The surface addressed here poses a mixed chemical problem. It is built mostly from helices and carries many charged side chains, acidic and basic ones close together, with a few greasy residues set between them. A binder has to bury some nonpolar surface there without stranding the charges around it, and it has to satisfy exposed backbone where a helix gives way to a loop. The target is the small ribosomal subunit protein uS15 from Mesoplasma florum, a small helical protein that binds ribosomal RNA. The binder is a nanobody, a single antibody domain that makes contact mainly through three loops, CDR1, CDR2 and CDR3.

Target sequence, uS15: MISKTRKAEIIKEFGGSEANTGLAEVQIALLTEDIANMTEHLKEHKKDVPTRRTLLKKVAQRRHLLDFLIKKDVNRYKEIIAKLGLRK

Starting nanobody sequence: QVQLQESGGGLVQAGGSLRLSCAKSGRTFLPYRMGWFRQAPGKEREFVAAIRLSSGRTNYADSVKGRFTILRDKGMNTAYLQMNSLEPEDTAVYYCAARLPGGPSEGEYDFWGQGTQVTVSS

Here is the predicted structure of the unmutated complex.
């Protein structure tokens, strides 16, 4: 679970003063943090099926937002994957 | 172009203390985990300490537990390493490292600093 302080840090880093840019990029960043936390959890709890199902849902949600950015503005897509360390 | 830059290294007598800081520069990025590693001459780089920025969870190598503390650098999304009760065996080049939340599954860390020398004399 992402703490309230950490969420604020992510929003500051990706949301800035630009509402549209901040919404997609912020959601992708928050999803990526959740995915990272669940991936680390599943290394120690390999039989946690509910968490694995939630992880897969969040990966799909992130893919949807990334596909939206590719269509809307490929430069925004390139920036967010670099800032978060995502593969193309 | 992300850069990490360590500072705070130097020469200290055994029993002394040093604080290492890690600064981010260049392209903005969101670190998920920060770590400190060290490499003495002729040895492999070894893990020292790490902190998960999302939770504040820390872990330490056994050789430094109780003597070193990794702490979040508030507002900077980095970490510093407080080193107390230094011993000559702690002499090494110290590196900070950052892992991105989407980073590659094979590597623990995406970016590495240039290193700072810590020398502990007896």
């Amino acid at each position: 679970m992402i703490s309230k302080t950490r969420k604020a840090e992510i929003i500051k880093e990706f949301g800035g003063s630009e509402a549209n840019t901040g919404l997609a990029e912020v959601q992708i960043a928050l999803l990526t943090e959740d995915i990272a936390n669940m991936t680390e959890h599943l290394k120690e709890h390999k039989k946690d099926v509910p968490t694995r199902r939630t992880l897969l849902k969040k990966v799909a949600q992130r893919r949807h937002l990334l596909d939206f950015l590719i269509k809307k503005d490929v430069n925004r897509y390139k920036e967010i994957i670099a800032k978060l360390g995502l593969r193309k | 172009q992300v850069q990490l830059q360590e500072s705070g290294g130097g020469l200290v007598q055994a029993g002394g203390s040093l604080r290492l800081s890690c600064a981010k520069s260049g392209r903005t990025f969101l670190p998920y985990r920060m770590g400190w590693f060290r490499q003495a001459p002729g040895k492999e780089r070894e893990f020292v300490a790490a902190i998960r920025l999302s939770s504040g969870r820390t872990n330490y190598a056994d050789s430094v537990k109780g003597r070193f503390t990794i702490l979040r650098d508030k507002g900077m999304n980095t970490a510093y390493l407080q080193m107390n009760s230094l011993e000559p065996e702690d002499t090494a080049v110290y590196y900070c490292a950052a892992r991105l939340p989407g980073g590659p599954s094979e590597g623990e860390y995406d970016f590495w600093g240039q290193g700072t020398q810590v020398t502990v004399s007896s």

Structures and outcomes alike come from computational prediction, not measurement, and real binding may differ. Residues are numbered sequentially along each chain shown.

In the starting model, CDR1 of the nanobody lies over the target's helices. Its Leu30 packs against Arg6, Ile10, Glu13 and Phe14 of the target, and its Tyr32 against Glu33, Ala36 and Asn37. In CDR2, Ser54 hydrogen-bonds to the target's Asn37. CDR3 covers the end of a target helix, where Leu100 and Pro101 of the nanobody meet Leu84.

**Design 1: Leu100Phe**

Leu100Phe, in CDR3, is made on the starting nanobody, and its predicted affinity is far lower. The original leucine packs on Leu84 and Gly85 of the target, where a helix runs into a loop. With phenylalanine the model no longer places the nanobody with confidence, so no new contacts can be read. The larger aromatic ring may simply be too bulky for this spot. The starting nanobody remains the best design so far.

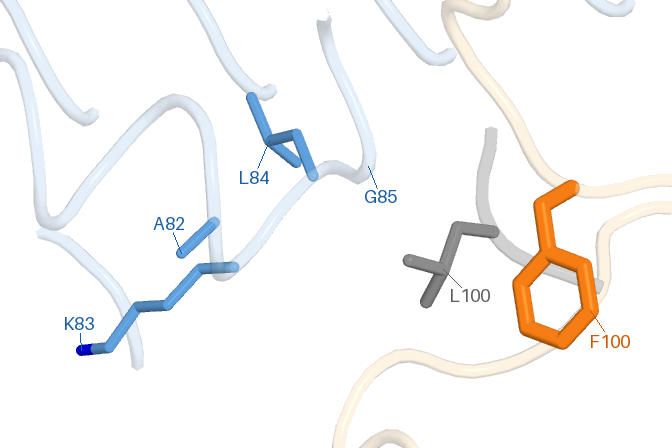
Close-up of Leu100Phe, with the old side chain in gray, the new one in orange, and the target's Ala82, Lys83, Leu84 and Gly85 in blue. Throughout, dashed lines are the polar contacts of just the one model drawn; only those that persist from model to model count as bonds in the text.

**Design 2: Arg99Ser**

With Arg99Ser, one position earlier in CDR3, predicted affinity is higher than that of the starting nanobody. Arg99 makes only marginal contact with the target's Glu40, and the serine that replaces it has no steady contact with the target at all. Elsewhere, Ser54 of the nanobody gains a hydrogen bond to the target's Glu33. That new bond may account for part of the gain, since little is given up at position 99 itself. Arg99Ser is carried forward, and this is now the best design so far.

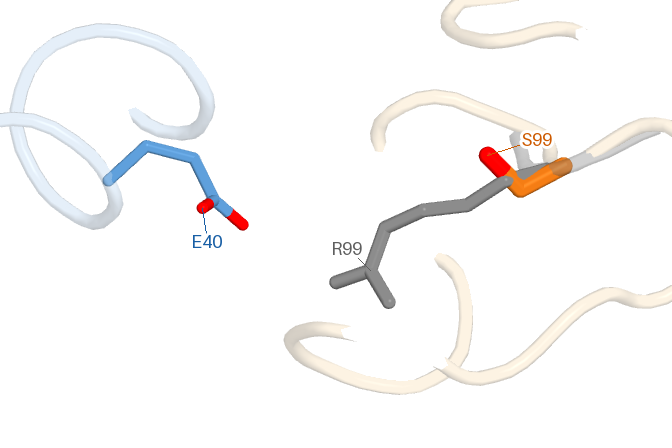
Close-up of Arg99Ser beside the target's Glu40.

**Design 3: Arg57Tyr**

The next mutation, Arg57Tyr in CDR2, leaves predicted affinity about the same as in the best design so far. Arg57 forms a salt bridge with the target's Glu44. Tyrosine cannot replace that charge pairing and finds no steady contact of its own, while Thr28 of the nanobody picks up a hydrogen bond to the target's Glu13. The salt bridge therefore seems to contribute little overall, or its loss is offset elsewhere. The mutation is not kept.

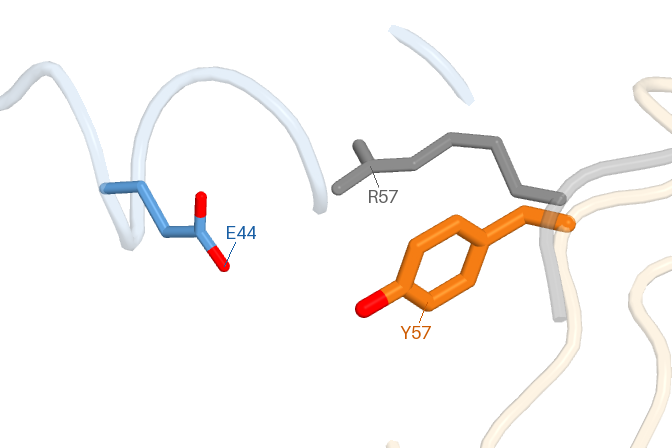
Close-up of Arg57Tyr beside the target's Glu44.

**Design 4: Phe29Val and Pro31Glu**

Two CDR1 mutations, Phe29Val and Pro31Glu, are made together, and predicted affinity is lower than in the best design so far. Phe29 only grazes the target's Glu13 beforehand; Val29 packs on Lys83 instead. Residue 31 hydrogen-bonds to the target's Arg6 through its own backbone, and it still does so as glutamate. Between them, Leu30 shifts: it leaves Glu13, packs on Phe14 and Leu84, and forms a backbone-to-backbone hydrogen bond with Lys83. Ser54 loses its hydrogen bond to the target's Glu33, which may be part of the cost. The pair does not show which mutation is responsible, and neither is kept.

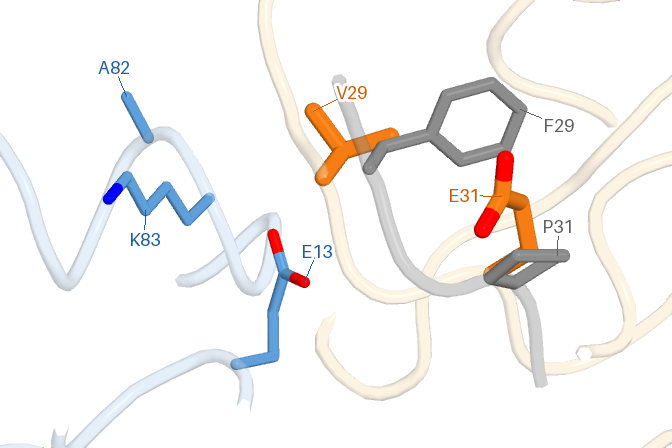
Close-up of Phe29Val and Pro31Glu with the target's Glu13, Ala82 and Lys83.

**Design 5: Leu30Phe and Tyr32Leu**

Leu30Phe and Tyr32Leu, again both in CDR1, also give a lower predicted affinity than the best design so far. Phe30 keeps the packing on the target's Arg6, Ile10 and Glu13, adds Phe14, and gains a backbone-to-backbone hydrogen bond with Lys83. Position 32 loses more. Tyr32 packs on Glu33, Ala36 and Asn37 and its side chain hydrogen-bonds to Asn37 and to the backbone of Ala36 and Asn37; Leu32 retains only the packing on Glu33. In CDR2, Arg52 exchanges its packing on Glu40 for a hydrogen bond to Asn37, while Ser54 loses its bond to Asn37 and packs on Arg6. A leucine side chain cannot hydrogen-bond, which probably hurts on this polar patch, though the two mutations are not separated. The best design so far stands.

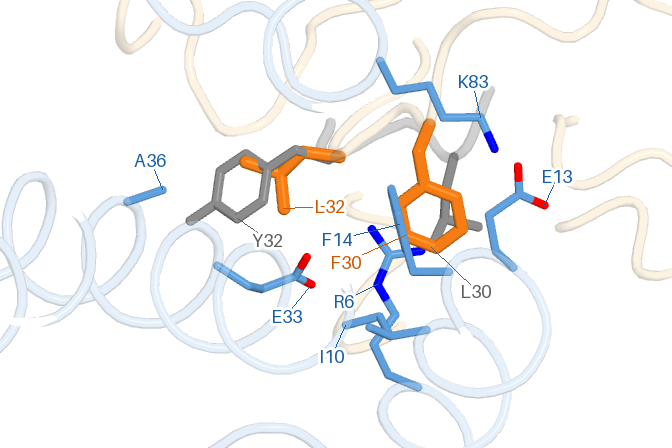
Close-up of Leu30Phe and Tyr32Leu with the target's Arg6, Ile10, Glu13, Phe14, Glu33, Ala36 and Lys83.

**Design 6: Leu100Pro**

Leu100Pro returns to the CDR3 position over the helix end, and predicted affinity is higher than in the best design so far. Proline packs on the same two target residues as leucine did, Leu84 and Gly85. The other differences are in CDR1: Arg27 forms a salt bridge with the target's Glu13, Phe29 now packs on Lys83, and Leu30 moves off Arg6 and Glu13 and onto Phe14. Proline is compact and rigid, so it may hold the loop in a favorable shape at little cost. Leu100Pro joins Arg99Ser in the new best design so far.

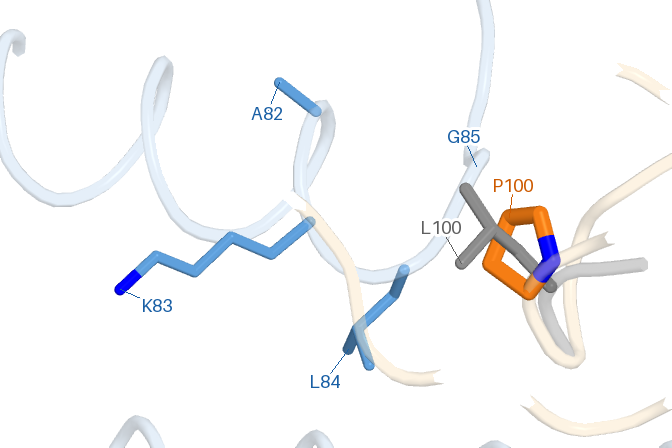
Close-up of Leu100Pro with the target's Ala82, Lys83, Leu84 and Gly85.

**Design 7: Thr28Ser**

Thr28Ser, in CDR1, makes almost no difference to predicted affinity. Thr28 lightly touches the target's Ala82 and Lys83, whereas Ser28 hydrogen-bonds to Glu13. Asn77 of the nanobody also gains a hydrogen bond to the target's Arg6, but Arg52 loses its packing on Glu40, and Glu106 of the nanobody comes close to that same glutamate, like charge near like. Both residues at position 28 are small and carry a hydroxyl group, which fits the small effect. The mutation is not carried forward here.

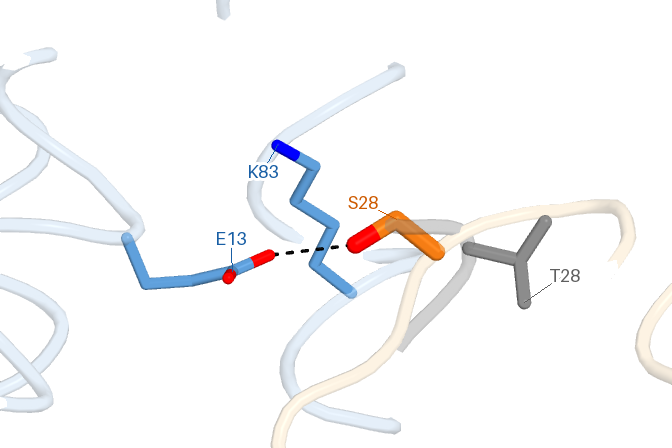
Close-up of Thr28Ser with the target's Glu13 and Lys83.

**Design 8: Pro100Gly and Asp110Asn**

Pro100Gly and Asp110Asn, both in CDR3, are tested together, and predicted affinity is far lower than in the best design so far. Pro100 packs on the target's Leu84 and Gly85, while Gly100 has no side chain to offer and only brushes Leu84. Asp110 forms a salt bridge with the target's Lys88; the neutral asparagine makes no steady contact. Ser54 also stops packing on Glu33. Lost packing and lost charge pairing could both matter, and this design cannot divide the blame. Neither mutation is kept.

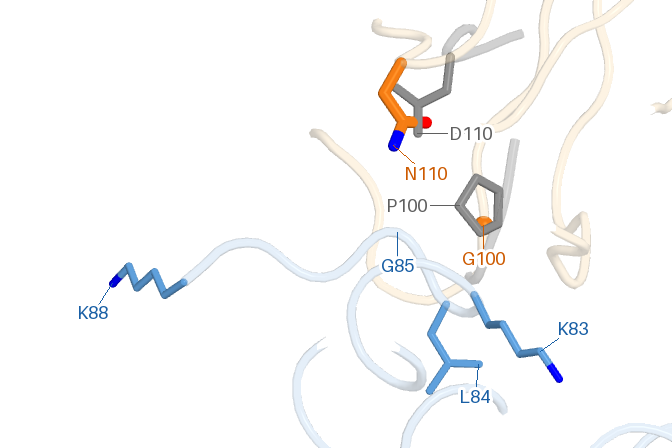
Close-up of Pro100Gly and Asp110Asn with the target's Lys83, Leu84, Gly85 and Lys88.

**Design 9: Arg27Gln and Phe29Tyr**

For Arg27Gln with Phe29Tyr, in and beside CDR1, predicted affinity is again far lower than in the best design so far. Arg27 packs on the target's Glu13 and pairs with its charge; Gln27 merely touches Ala82. Tyr29 packs on Lys83 just as Phe29 does. There are even gains, with Leu30 packing on Arg6 and Arg33 forming a salt bridge with Glu40. The contacts do not fully explain so large a drop, and the two mutations are not separated. The best design so far is unchanged.

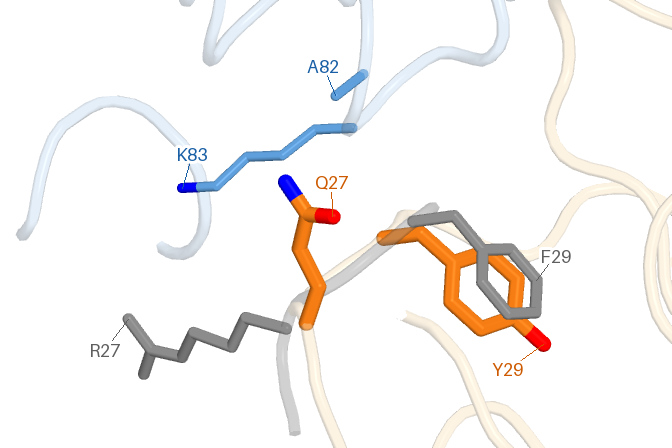
Close-up of Arg27Gln and Phe29Tyr with the target's Ala82 and Lys83, the old binder laid onto the new pose.

**Design 10: Thr28Ser and Pro104Arg**

Thr28Ser appears again, now with Pro104Arg in CDR3, and predicted affinity is higher than in the best design so far. Ser28 lightly touches the target's Glu13, Ala82 and Lys83. Neither Pro104 nor Arg104 has a steady contact with the target, and Arg27 loses its salt bridge with Glu13. The listed contacts therefore do not explain the gain. Because Thr28Ser alone changes little, Arg104 or the combination is the likelier source. Both mutations are carried forward in the new best design so far.

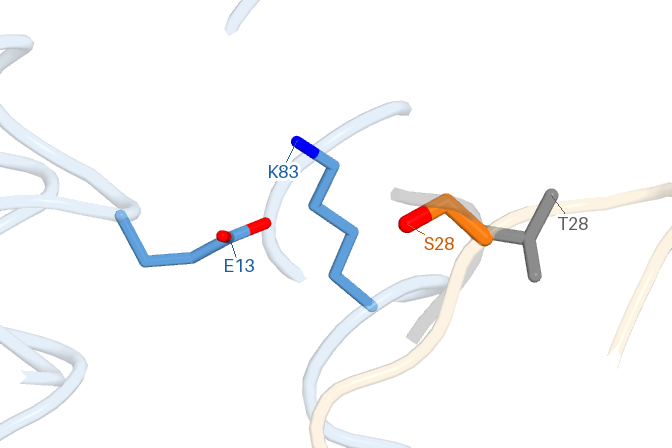
Close-up of Thr28Ser, from the design that also carries Pro104Arg, with the target's Glu13 and Lys83.

**Design 11: Pro100Leu**

Pro100Leu puts the starting residue back at position 100, and predicted affinity is far lower than in the best design so far. Leucine packs on the target's Leu84 and Gly85, exactly as proline does. Arg33 gains a salt bridge with Glu40, while Tyr32 loses its packing on Asn37. Since the local contacts match, the rigidity of proline may be what is missed. Pro100 stays.

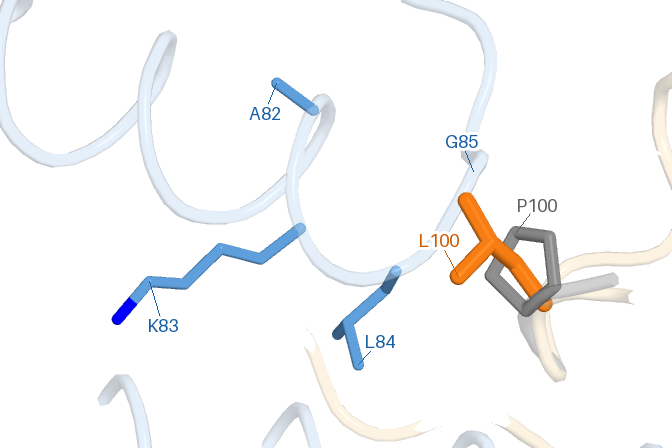
Close-up of Pro100Leu with the target's Ala82, Lys83, Leu84 and Gly85.

**Design 12: Phe29Trp**

Phe29Trp, in CDR1, gives a lower predicted affinity than the best design so far. Both aromatic side chains pack on the target's Lys83, and no other contact changes. Tryptophan is larger, and the space here may not suit the extra bulk. Phe29 is retained.

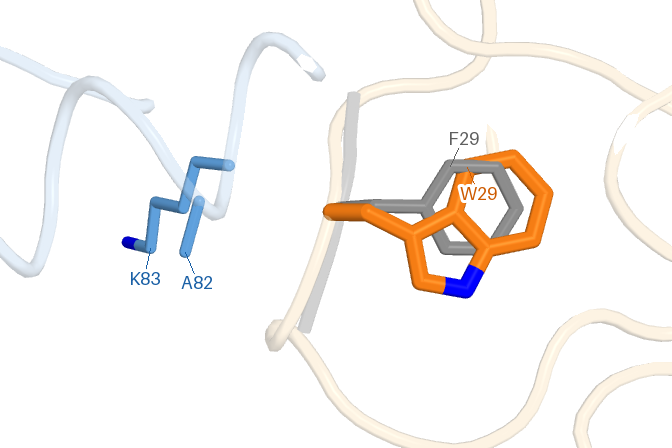
Close-up of Phe29Trp with the target's Ala82 and Lys83.

**Design 13: Phe29Gln**

Phe29Gln makes the same position polar, and predicted affinity is far lower than in the best design so far. The glutamine side chain still packs on the target's Lys83 and adds a hydrogen bond to the backbone of Ala82. That extra bond evidently does not compensate, perhaps because a nonpolar aromatic ring is lost. Phe29 is retained once more.

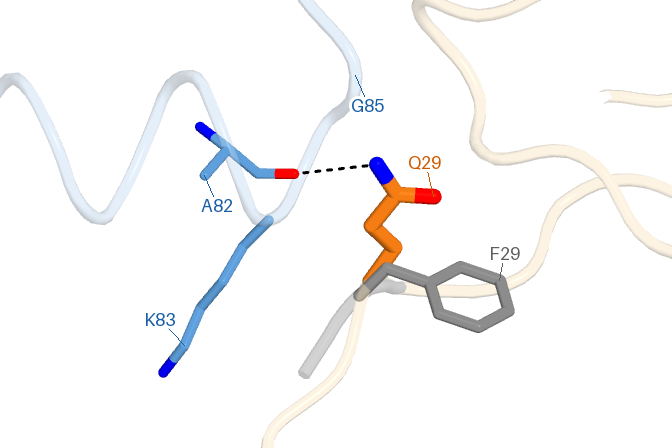
Close-up of Phe29Gln with the target's Ala82, Lys83 and Gly85.

**Design 14: Leu30Gln**

With Leu30Gln, next door in CDR1, predicted affinity is far lower than in the best design so far. Leu30 packs on Ile10, Phe14 and Leu84, the greasy part of the target site, and shares a backbone-to-backbone hydrogen bond with Lys83. The glutamine version has no reliably predicted placement, so its contacts cannot be compared. A polar side chain is probably a poor match for these nonpolar neighbors. Leu30 stays.

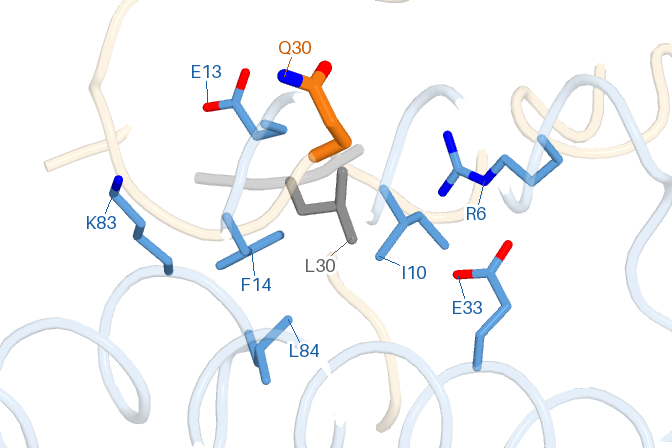
Close-up of Leu30Gln, the variant laid onto the earlier design's pose, with the target's Arg6, Ile10, Glu13, Phe14, Glu33, Lys83 and Leu84.

**Design 15: Gly102Ala**

Gly102Ala, in CDR3, leaves predicted affinity essentially level with the best design so far. The backbone-to-backbone hydrogen bond between residue 102 and the target's Leu84 is preserved. Ala102 adds packing on Gly85 and Leu86, and Arg27 regains its salt bridge with Glu13. A single methyl group is a small addition, consistent with the small effect. The mutation is not adopted.

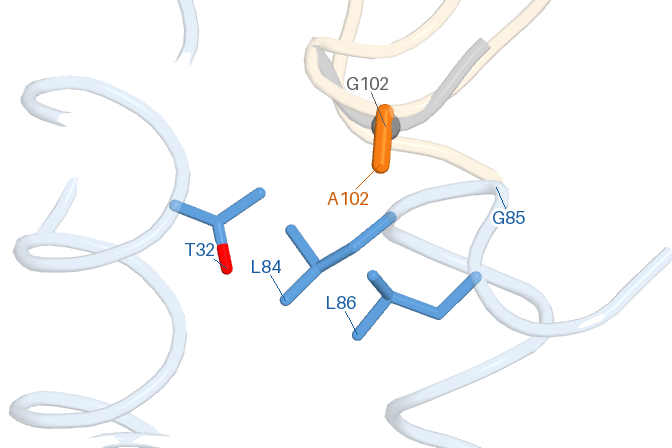
Close-up of Gly102Ala with the target's Thr32, Leu84, Gly85 and Leu86.

**Design 16: Ser54Met**

Ser54Met, in CDR2, yields a far lower predicted affinity than the best design so far. Ser54 hydrogen-bonds to Glu33 and Asn37 of the target, packs on Glu33, and shares a backbone-to-backbone hydrogen bond with Ser3 near the target's start. For the methionine version the model gives no trustworthy placement. Methionine is longer and lacks the hydroxyl group, so it likely cannot replace serine among these polar partners. Ser54 stays.

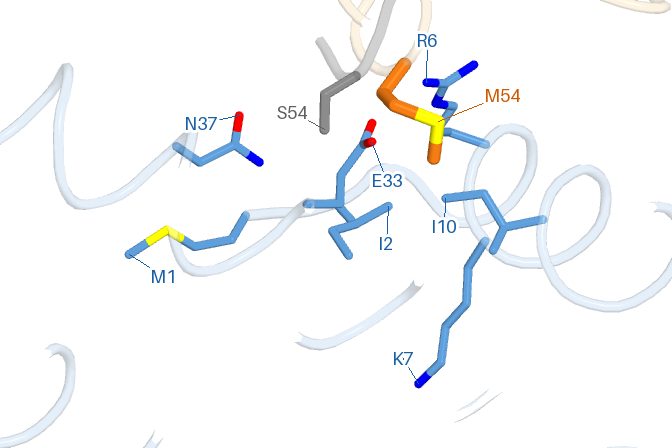
Close-up of Ser54Met, the variant laid onto the earlier design's pose, with the target's Met1, Ile2, Arg6, Lys7, Ile10, Glu33 and Asn37.

**Design 17: Phe29Glu**

Phe29Glu places a negative charge at position 29, and predicted affinity is far lower than in the best design so far. Glu29 still packs on the target's Lys83, whose charge is opposite, yet this does not rescue the design. As with glutamine, the loss of a nonpolar aromatic ring may outweigh what a polar group offers. Phe29 is kept.

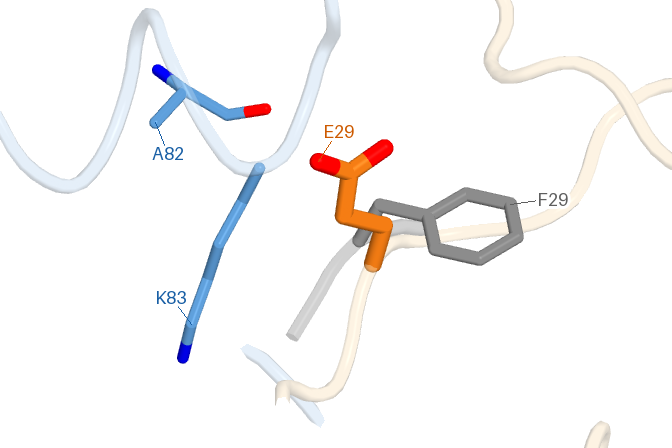
Close-up of Phe29Glu with the target's Ala82 and Lys83.

**The best design overall**

The best design overall is the one reached with Thr28Ser and Pro104Arg, which also carries Arg99Ser and Leu100Pro. Its predicted affinity is far higher than that of the starting nanobody, and its interface is modelled with confidence.

Final nanobody sequence: QVQLQESGGGLVQAGGSLRLSCAKSGRSFLPYRMGWFRQAPGKEREFVAAIRLSSGRTNYADSVKGRFTILRDKGMNTAYLQMNSLEPEDTAVYYCAASPPGGRSEGEYDFWGQGTQVTVSS

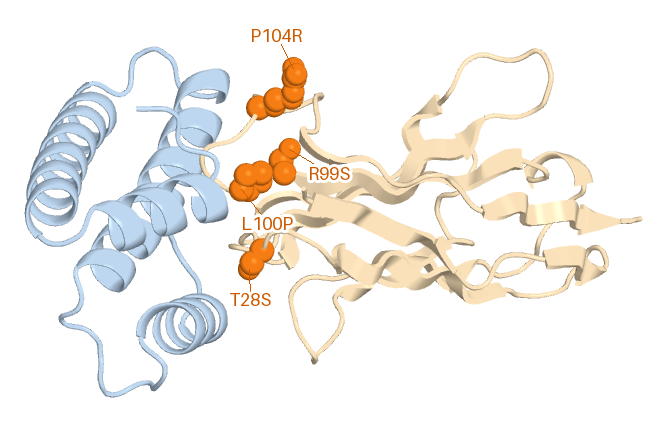
The whole final complex, with the target in pale blue, the binder in pale orange, and the side chains that differ from the start as orange spheres.

**What this target asks of a binder**

The predictions favor a nonpolar CDR1 tip flanked by hydrogen-bonding groups. At position 30, leucine suits the target's Ile10, Phe14 and Leu84, and glutamine is strongly disfavored. At position 29, phenylalanine over Lys83 is preferred to tryptophan, glutamine and glutamate; valine and tyrosine also appear only in weaker designs, but always with a second mutation. Tyr32 is worth keeping for its bonds around Asn37, although its replacement is tested only alongside a change at position 30.

In CDR2, position 54 calls for a small hydroxyl side chain facing Glu33 and Asn37, not a long nonpolar one. In CDR3, proline at position 100 is favored over Leu84 and Gly85: leucine and phenylalanine do worse, as does glycine in a paired test. Serine is preferred to arginine at position 99. Arg104 is worth keeping, though its benefit is neither isolated nor explained by contacts.

Some positions are tolerant. Serine or threonine serves at 28, arginine or tyrosine at 57, and glycine or alanine at 102. The broader caution is that an added hydrogen bond or an opposite charge does not by itself make up for a poorly suited side chain, as position 29 shows.